# Tuning a minibinder against a Marinobacterium thioredoxin

The target is a thiol-disulfide isomerase/thioredoxin from Marinobacterium, part of a family known for exchanging disulfide bonds.

Target sequence: MVNVLMRKQVGKWIGRSFATLMLMSLPMVQLAHAESSAEDSPELYGLEFSALDGSGHSFAQHRGEVVLVNFWATWCPPCVREMPALDRLQSAFEGKPFSVVAISAGEQPEDVQGFLDKLEQPLELTLLLDPEGRTFREFKLRGLPMSYLFSSDGELIEVITGEEEWDSEAWQNRIEELLPS

The binder is a 93-residue miniprotein with this starting sequence: SEEAERRLMEEFRELLREILSEDVEDGDQIARTIELADGREEYVLVLRKEGDGIAARAFKLDKERGMYIGLEELRGEEIEEYAERLLRRLARQ

The two are predicted to dock like this:
Amino acid sequence: MVNVLMRKQVGKWIGRSFATLMLMSLPMVQLAHAESSAEDSPELYGLEFSALDGSGHSFAQHRGEVVLVNFWATWCPPCVREMPALDRLQSAFEGKPFSVVAISAGEQPEDVQGFLDKLEQPLELTLLLDPEGRTFREFKLRGLPMSYLFSSDGELIEVITGEEEWDSEAWQNRIEELLPS
Amino acid sequence: SEEAERRLMEEFRELLREILSEDVEDGDQIARTIELADGREEYVLVLRKEGDGIAARAFKLDKERGMYIGLEELRGEEIEEYAERLLRRLARQ
């Protein structure tokens, strides 16, 4: 029985300020007649989220990289189950222009940190926060996990719904084919 | 089903009472997994206290996809009325 019951007594962090700032940076580019998928996601390089350590993470830093954006939550068992494979996929491309970025949808830093503290093996993924849950609306998330694969030019290539074996040979070959030369 | 809808609304009302209690602080989250139909159906209700309001989400496990499928977030003082429509829709999937 996996119940995240009772009250979380963790301190109240003001995640609203981060989400508000993100909202103001996003609306500008959807009118650019993007090929097929622009209406399903905001402009990648305009995105900005906070990391667990409080630092800001601008997606503009990922220019020239293939990016796999993964949306998850600590209460979502299939999300949690696939995270080690996401970590191994990132490791398989160490030093190459590929990044996995996992965004906790609608959770506070304390929720995510508390979950991470219980893991037998730490994750080395980039973990970002969306405490206001804005990504549910902006990415039109219909469920969790959902992942968004972007080309090295910031174009949305594919939306993946559900759990995946991310470190499979098929996925590694797929990412390798998408890397910039 | 109508029985799943009724059970989900009962659980939602219990979660509302819990998250509105004095022990729950602004920003706290409560999530509850609900198994129905002898474990063949699984749902998650997620509520967060936000100032004088509540944000709520509900998901149903899609075992074939390995994902929780859900609807957009509900907010506001009329959250119980909107939850009936949301949970009814979710239970019919």

The site centres on target Trp75, against which binder Ala31, Val44, Val46 and Phe59 pack. Nearby, the binder's fourth strand makes backbone hydrogen bonds with target Arg142, Leu144 and Glu163.

Each variant is built on the best design so far, the incumbent, and compared with it. Every structure and every effect on binding here comes from computation, not experiment.

## A31V

Binder Ala31, on the first strand, rests against target Trp75. Should a mutation to valine be avoided?

Result: No, it boosts predicted binding, and the variant becomes the incumbent.

Val31 still meets the tryptophan, and the pose shifts so that binder Tyr68 reaches it too. The larger, branched side chain probably fills the space beside the indole ring more snugly.

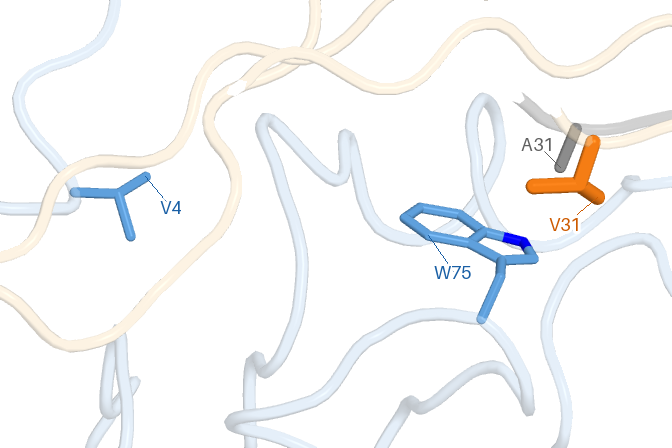
A31V, with the old side chain in gray, the new one in orange, and target Val4 and Trp75 in blue. Throughout, dashed lines are the polar contacts of just the one model drawn; the discussion ignores those that don't recur across predictions.

## R65Y

Binder Arg65 sits in a loop, its backbone hydrogen-bonded to that of target Glu163. Is the R65Y variant better, worse or the same as the incumbent?

Result: Worse, by prediction, so the arginine stays.

Tyr65 leans on target Thr161, but the backbone bond is gone. Accommodating the ring may draw the loop out of position.

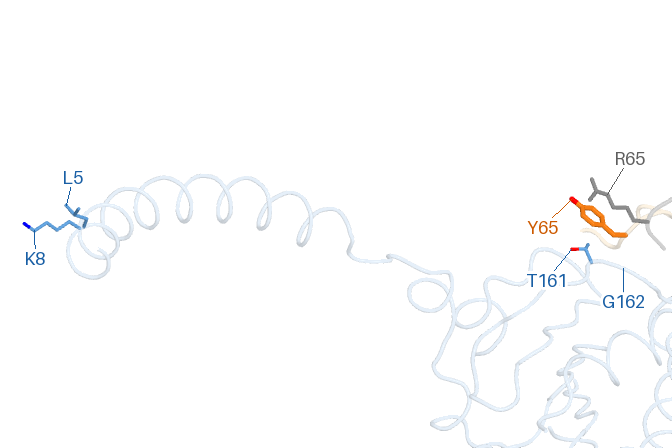
R65Y beside target Leu5, Lys8, Thr161 and Gly162.

## R57I

On the third strand, binder Arg57 lies against target Phe136. Should R57I go into the affinity-maturation round?

Result: No; it seems to undermine modelled binding, and it is dropped.

Ile57 keeps that contact, but the pose shifts and hydrogen bonds disappear elsewhere, from binder Gln29 to target Glu107 and from binder Arg65 to target Glu163. Perhaps the shorter, stiffer side chain reaches the phenylalanine only by displacing the binder.

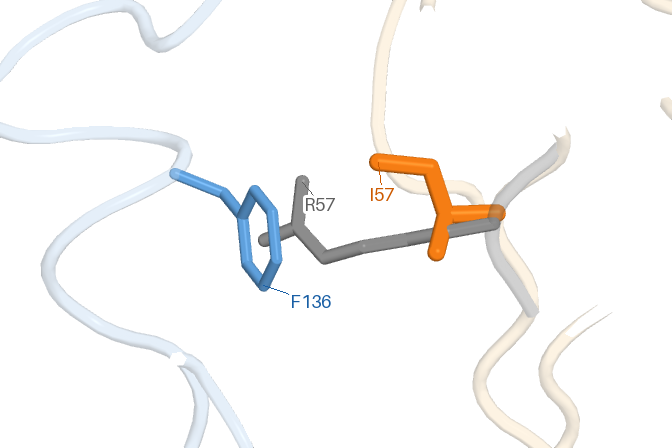
R57I and target Phe136, with the old binder overlaid on the new pose.

## F59M+R75K

Binder Phe59, on the third strand, presses against target Trp75, while binder Arg75, on the fourth, just grazes target Glu132. If the F59M+R75K variant were made, would it lose grip on the target?

Result: Yes, its grip is predicted to loosen greatly. The incumbent stands.

Met59 still contacts the tryptophan, Lys75 has no steady partner, and binder Leu71 picks up target Phe136. Losing a flat aromatic face beside the indole is the likelier cause, though neither mutation is tested alone.

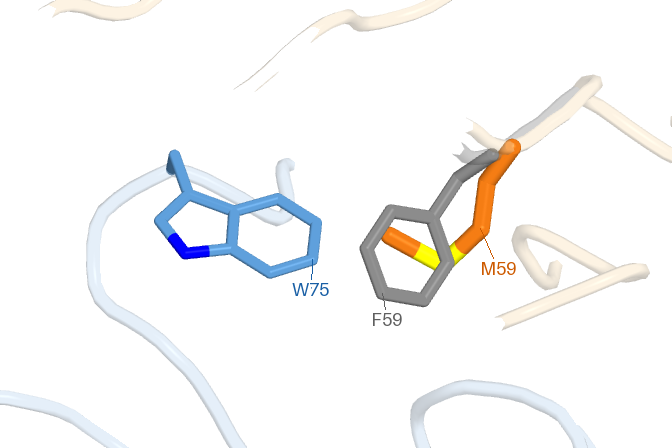
F59M next to target Trp75.

## Q29Y+R65D

Binder Gln29, on the first strand, hydrogen-bonds to target Glu107, and binder Arg65 has its backbone bond to target Glu163. Before Q29Y+R65D goes on the order sheet, does it hurt binding?

Result: Yes, predicted binding suffers badly, and neither mutation is kept.

The variant cannot be placed reliably on the target, so there are no new contacts to interpret. A bulky ring may fit poorly at position 29, or the aspartate may be repelled by target Glu163, but both ideas are conjecture.

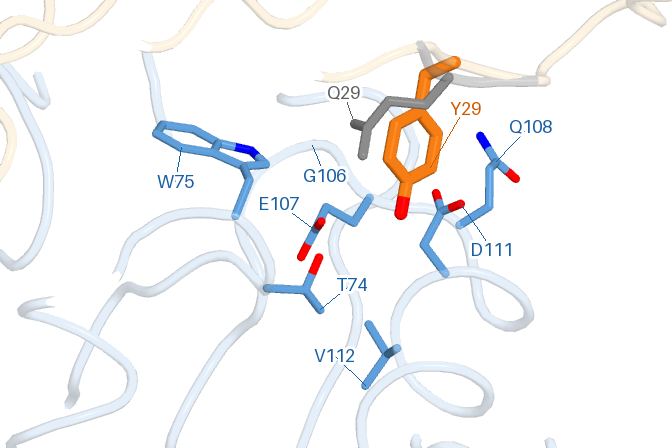
Q29Y overlaid on the earlier pose, near target Trp75, Glu107, Gln108 and Asp111.

## R48K+G70L

In the incumbent, binder Arg48 on the second strand only brushes target Gly106 and Gln108. Binder Gly70, on the fourth, shares a backbone hydrogen bond with target Arg142. Should R48K+G70L be avoided?

Result: No, it gives predicted binding a large boost. Both mutations join A31V in the incumbent.

In a shifted pose, Lys48 hydrogen-bonds to the backbones of target Gly106 and Pro131 and packs against target Gln108. Leu70 retains the bond that glycine made. Lysine's compact charged tip may suit those carbonyls, and leucine may steady the strand, but their contributions cannot be separated.

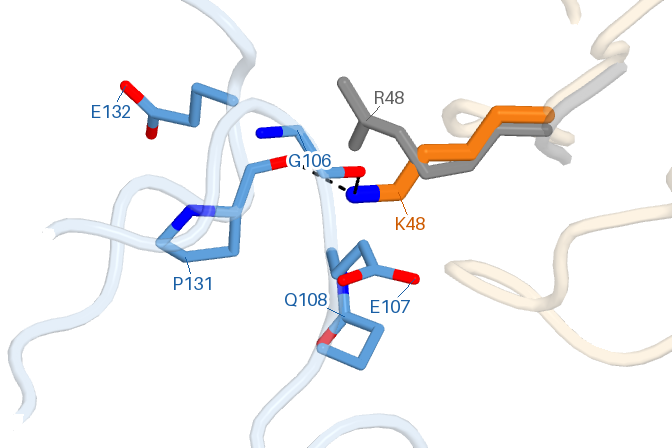
R48K near target Gly106, Gln108 and Pro131, with the old binder overlaid on the new pose.

## E84S

Binder Glu84, in the second helix, has no lasting contact with the target. Is the E84S variant better, worse or the same?

Result: About the same in predicted binding, so the incumbent remains.

The pose shifts, but Ser84 finds no partner either, which probably explains why losing the charge matters little.

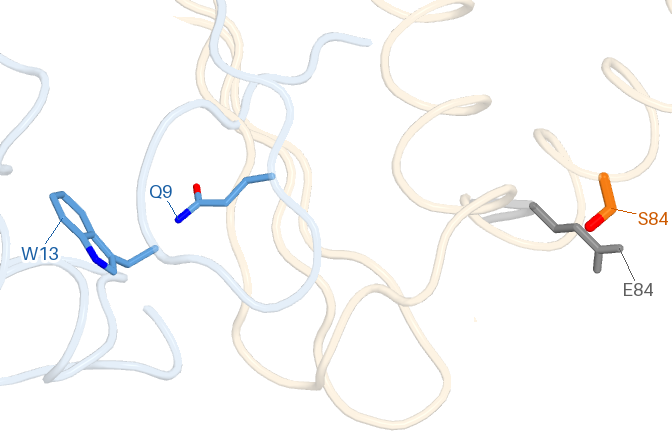
E84S with target Gln9 and Trp13.

## R57E+F59D

Binder Arg57 contacts target Phe136 and lies near the like charge of target Arg137. Binder Phe59 touches both Trp75 and Phe136 of the target. Should R57E+F59D go into the affinity-maturation round?

Result: No; it seems to undermine computed binding severely, and the pair is discarded.

Glu57 only skims target Trp75, Asp59 sits against it, and neither holds target Phe136. As the pose shifts, binder Lys48 also loses target Gln108. Carboxylates are costly to strip of water, so they are probably poor covers for this aromatic patch.

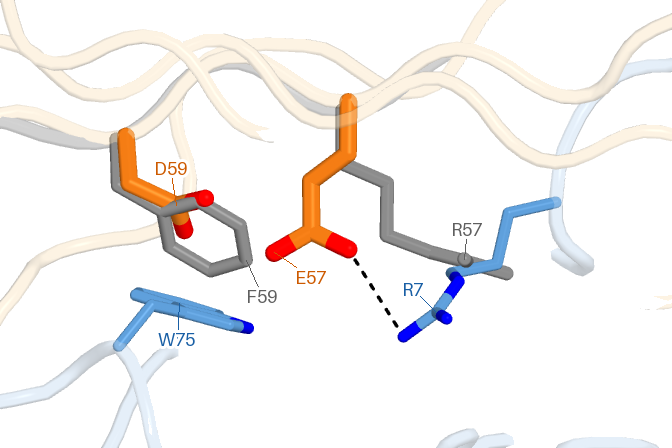
R57E+F59D near target Arg7 and Trp75, with the old binder overlaid on the new pose.

## Y43F

Binder Tyr43 is on the second strand and makes no consistent target contact. Would a Y43F variant lose its grip?

Result: No, its modelled grip stays about the same. The incumbent keeps tyrosine.

Phe43 is equally unengaged despite a shift in pose, suggesting that the hydroxyl adds little to the interface.

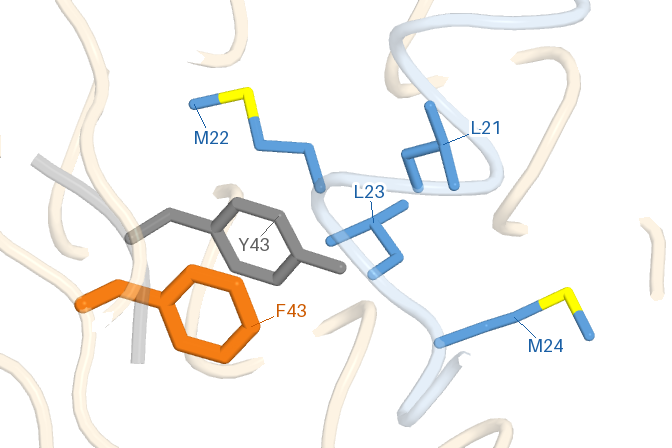
Y43F with target Leu21, Met22, Leu23 and Met24.

## Q29K+Y43M

Binder Gln29 hydrogen-bonds to target Glu107 and now also rests on target Asp111, while binder Tyr43 has no regular partner. Before we order Q29K+Y43M, does it hurt binding?

Result: No, it is predicted to be essentially neutral, and the incumbent is unchanged.

Lys29 forms salt bridges with both acidic residues, and Met43 stays unengaged. However, the pose shifts, and binder Lys48 loses its hold on target Gly106 and Gln108. The gains and losses may simply cancel.

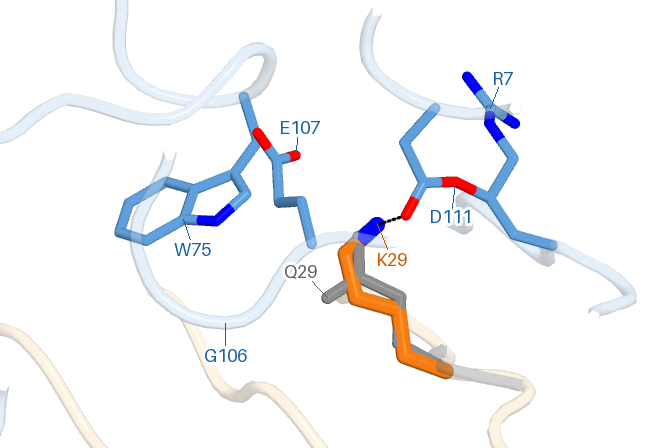
Q29K near target Gly106, Glu107 and Asp111, with the old binder overlaid on the new pose.

## M67Q+L71V

On the fourth strand, binder Met67 nestles among target Gly143, Leu144, Thr161 and Gly162, while binder Leu71 lightly touches target Met22 and Leu26. Is M67Q+L71V better, worse or the same as the incumbent?

Result: Worse in predicted binding, so neither mutation carries forward.

The binder adopts a different pose. Gln67 keeps methionine's neighbours and adds a hydrogen bond to the backbone of target Pro145, while Val71 has no stable contact. The new bond may not repay the cost of burying a polar amide, although L71V could share the blame.

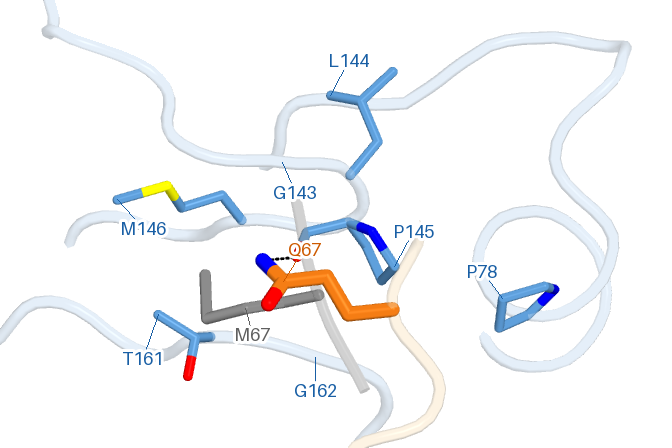
M67Q among target Gly143, Leu144, Pro145, Thr161 and Gly162.

## L87I

Binder Leu87, in the second helix, makes glancing contact with target Val10. Does L87I belong in the affinity-maturation round?

Result: Optional; computed binding seems unaffected, and leucine stays.

The pose shifts and Ile87 loses even that touch, which was presumably worth little.

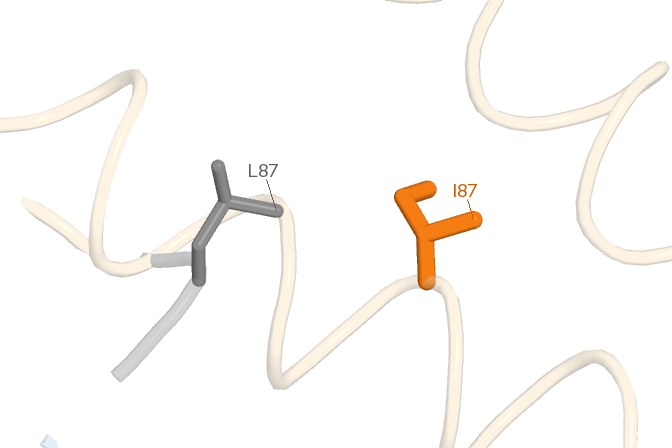
L87I with the old binder overlaid on the new pose and no target residue near enough to draw.

## E5D

Binder Glu5, in the first helix, lies against target Ala19. If it were shortened to aspartate, would the binder lose grip?

Result: No, its grip is expected to stay much the same. The mutation is not adopted.

Asp5 has no persistent contact in the shifted pose, so this interaction appears dispensable.

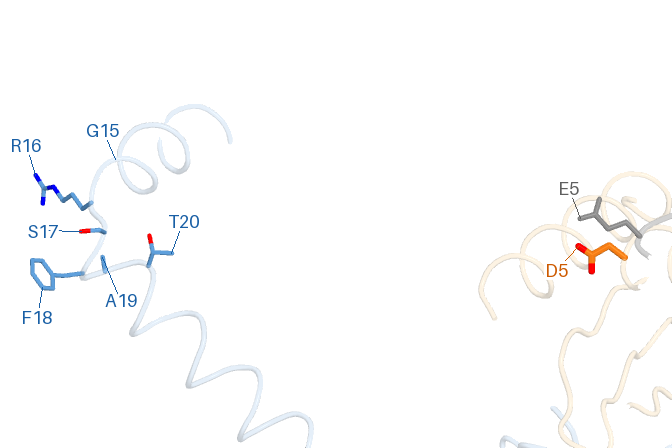
E5D beside the target stretch from Gly15 to Thr20.

## R65K+R75D

Besides its backbone bond to target Glu163, binder Arg65 now packs against and hydrogen-bonds to target His33. Binder Arg75 bonds to the backbone of target Glu132 but sits near the positive target Arg137. Before R65K+R75D joins the order, does it hurt binding?

Result: No, the prediction is essentially neutral, and both arginines stay.

With a shift in pose, Lys65 gives up the histidine but keeps the backbone bond. Asp75 trades its hydrogen bond for a salt bridge with target Arg137, and binder Met67 gains target Met146. These exchanges plausibly balance out.

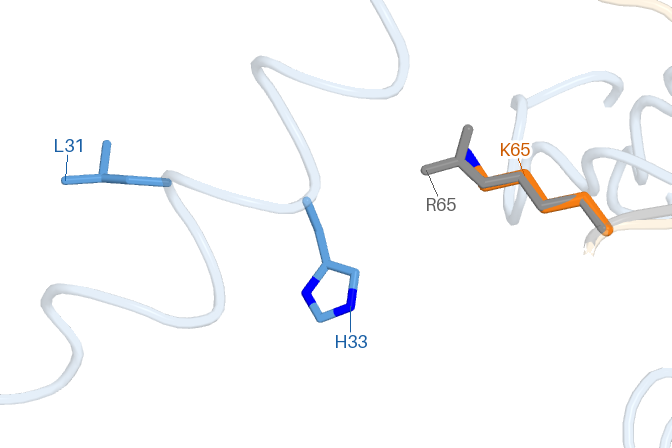
R65K with target Leu31 and His33.

## F59I+I69L

Binder Phe59 spans target Trp75 and Phe136, while binder Ile69, on the fourth strand, scarcely reaches target Arg142 and Gly143. Should F59I+I69L be avoided?

Result: Yes, predicted binding drops sharply, and the incumbent holds.

No trustworthy pose emerges, so contacts cannot explain the loss. Methionine, aspartate and isoleucine at position 59 all appear in much poorer variants, which suggests that the ring matters, though each comes with a second mutation.

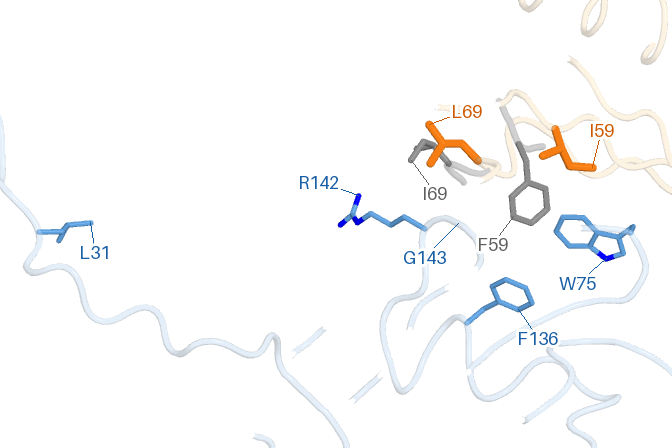
F59I+I69L with target Trp75, Phe136, Arg142 and Gly143.

## R32V

Binder Arg32, on the first strand, has no steady partner on the target. Is the R32V variant better, worse or the same?

Result: Far better in predicted binding, and it becomes the incumbent.

Val32 packs against target Met6. As the pose shifts, binder Leu8 and Phe12 in the first helix close on that methionine too, and Leu8 also meets target Val4, although binder Lys48 slips off target Gln108. Replacing a long, charged side chain with a small, strand-friendly one probably opens a hydrophobic berth for the target's N-terminal segment.

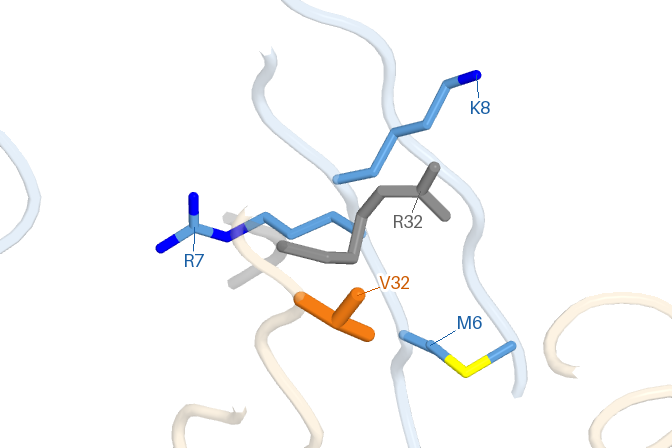
R32V near target Met6, Arg7 and Lys8, with the old binder overlaid on the new pose.

## A31V+R32V+R48K+G70L

The best design overall carries these four mutations. Its interface is confidently modelled, and its predicted binding is far better than that of the starting design.

Final sequence: SEEAERRLMEEFRELLREILSEDVEDGDQIVVTIELADGREEYVLVLKKEGDGIAARAFKLDKERGMYILLEELRGEEIEEYAERLLRRLARQ

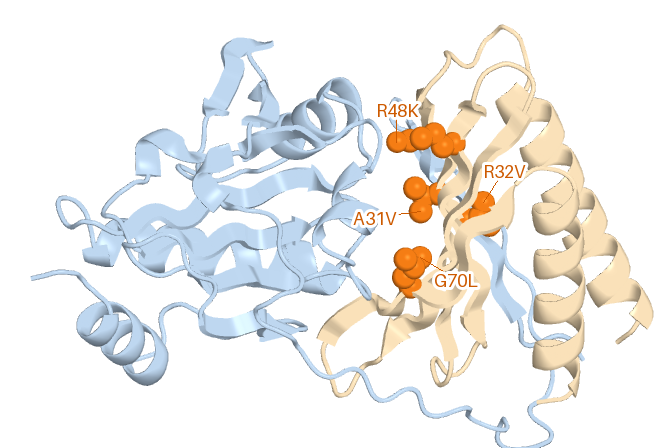
The whole final complex, with the target in pale blue, the binder in pale orange and the mutated side chains as orange spheres.

## What this target wants from a binder

The predictions favor a close hydrophobic fit around target Trp75: valines at binder positions 31, 44 and 46, plus the rings of binder Phe59 and Tyr68. Beside them, binder Arg57 covers target Phe136 and hydrogen-bonds to the backbone of target Gly133.

They also favor backbone pairing on both sides of this patch. Binder Val31, Thr33, Glu35 and Ala37 pair with the target's N-terminal segment, while nonpolar binder Val32, Leu8, Phe12 and Ile34 gather around target Met6. On the fourth strand, binder Gly66, Tyr68 and Leu70 bond to target Glu163, Leu144 and Arg142, with binder Met67 supplying nonpolar packing. At the polar rim, binder Gln29 and Lys48 offer hydrogen bond donors to target Glu107 and nearby backbone carbonyls.

The predictions argue against isoleucine at binder position 57 and tyrosine at 65. On the less direct evidence of paired mutations, they also discourage removing the ring at 59, putting acids against the aromatic patch, making 67 polar, or combining Tyr29 with Asp65. The substitutions tried at binder positions 5, 43, 84 and 87 make little difference, and added salt bridges bring no predicted gain in the variants that give up other contacts along the way.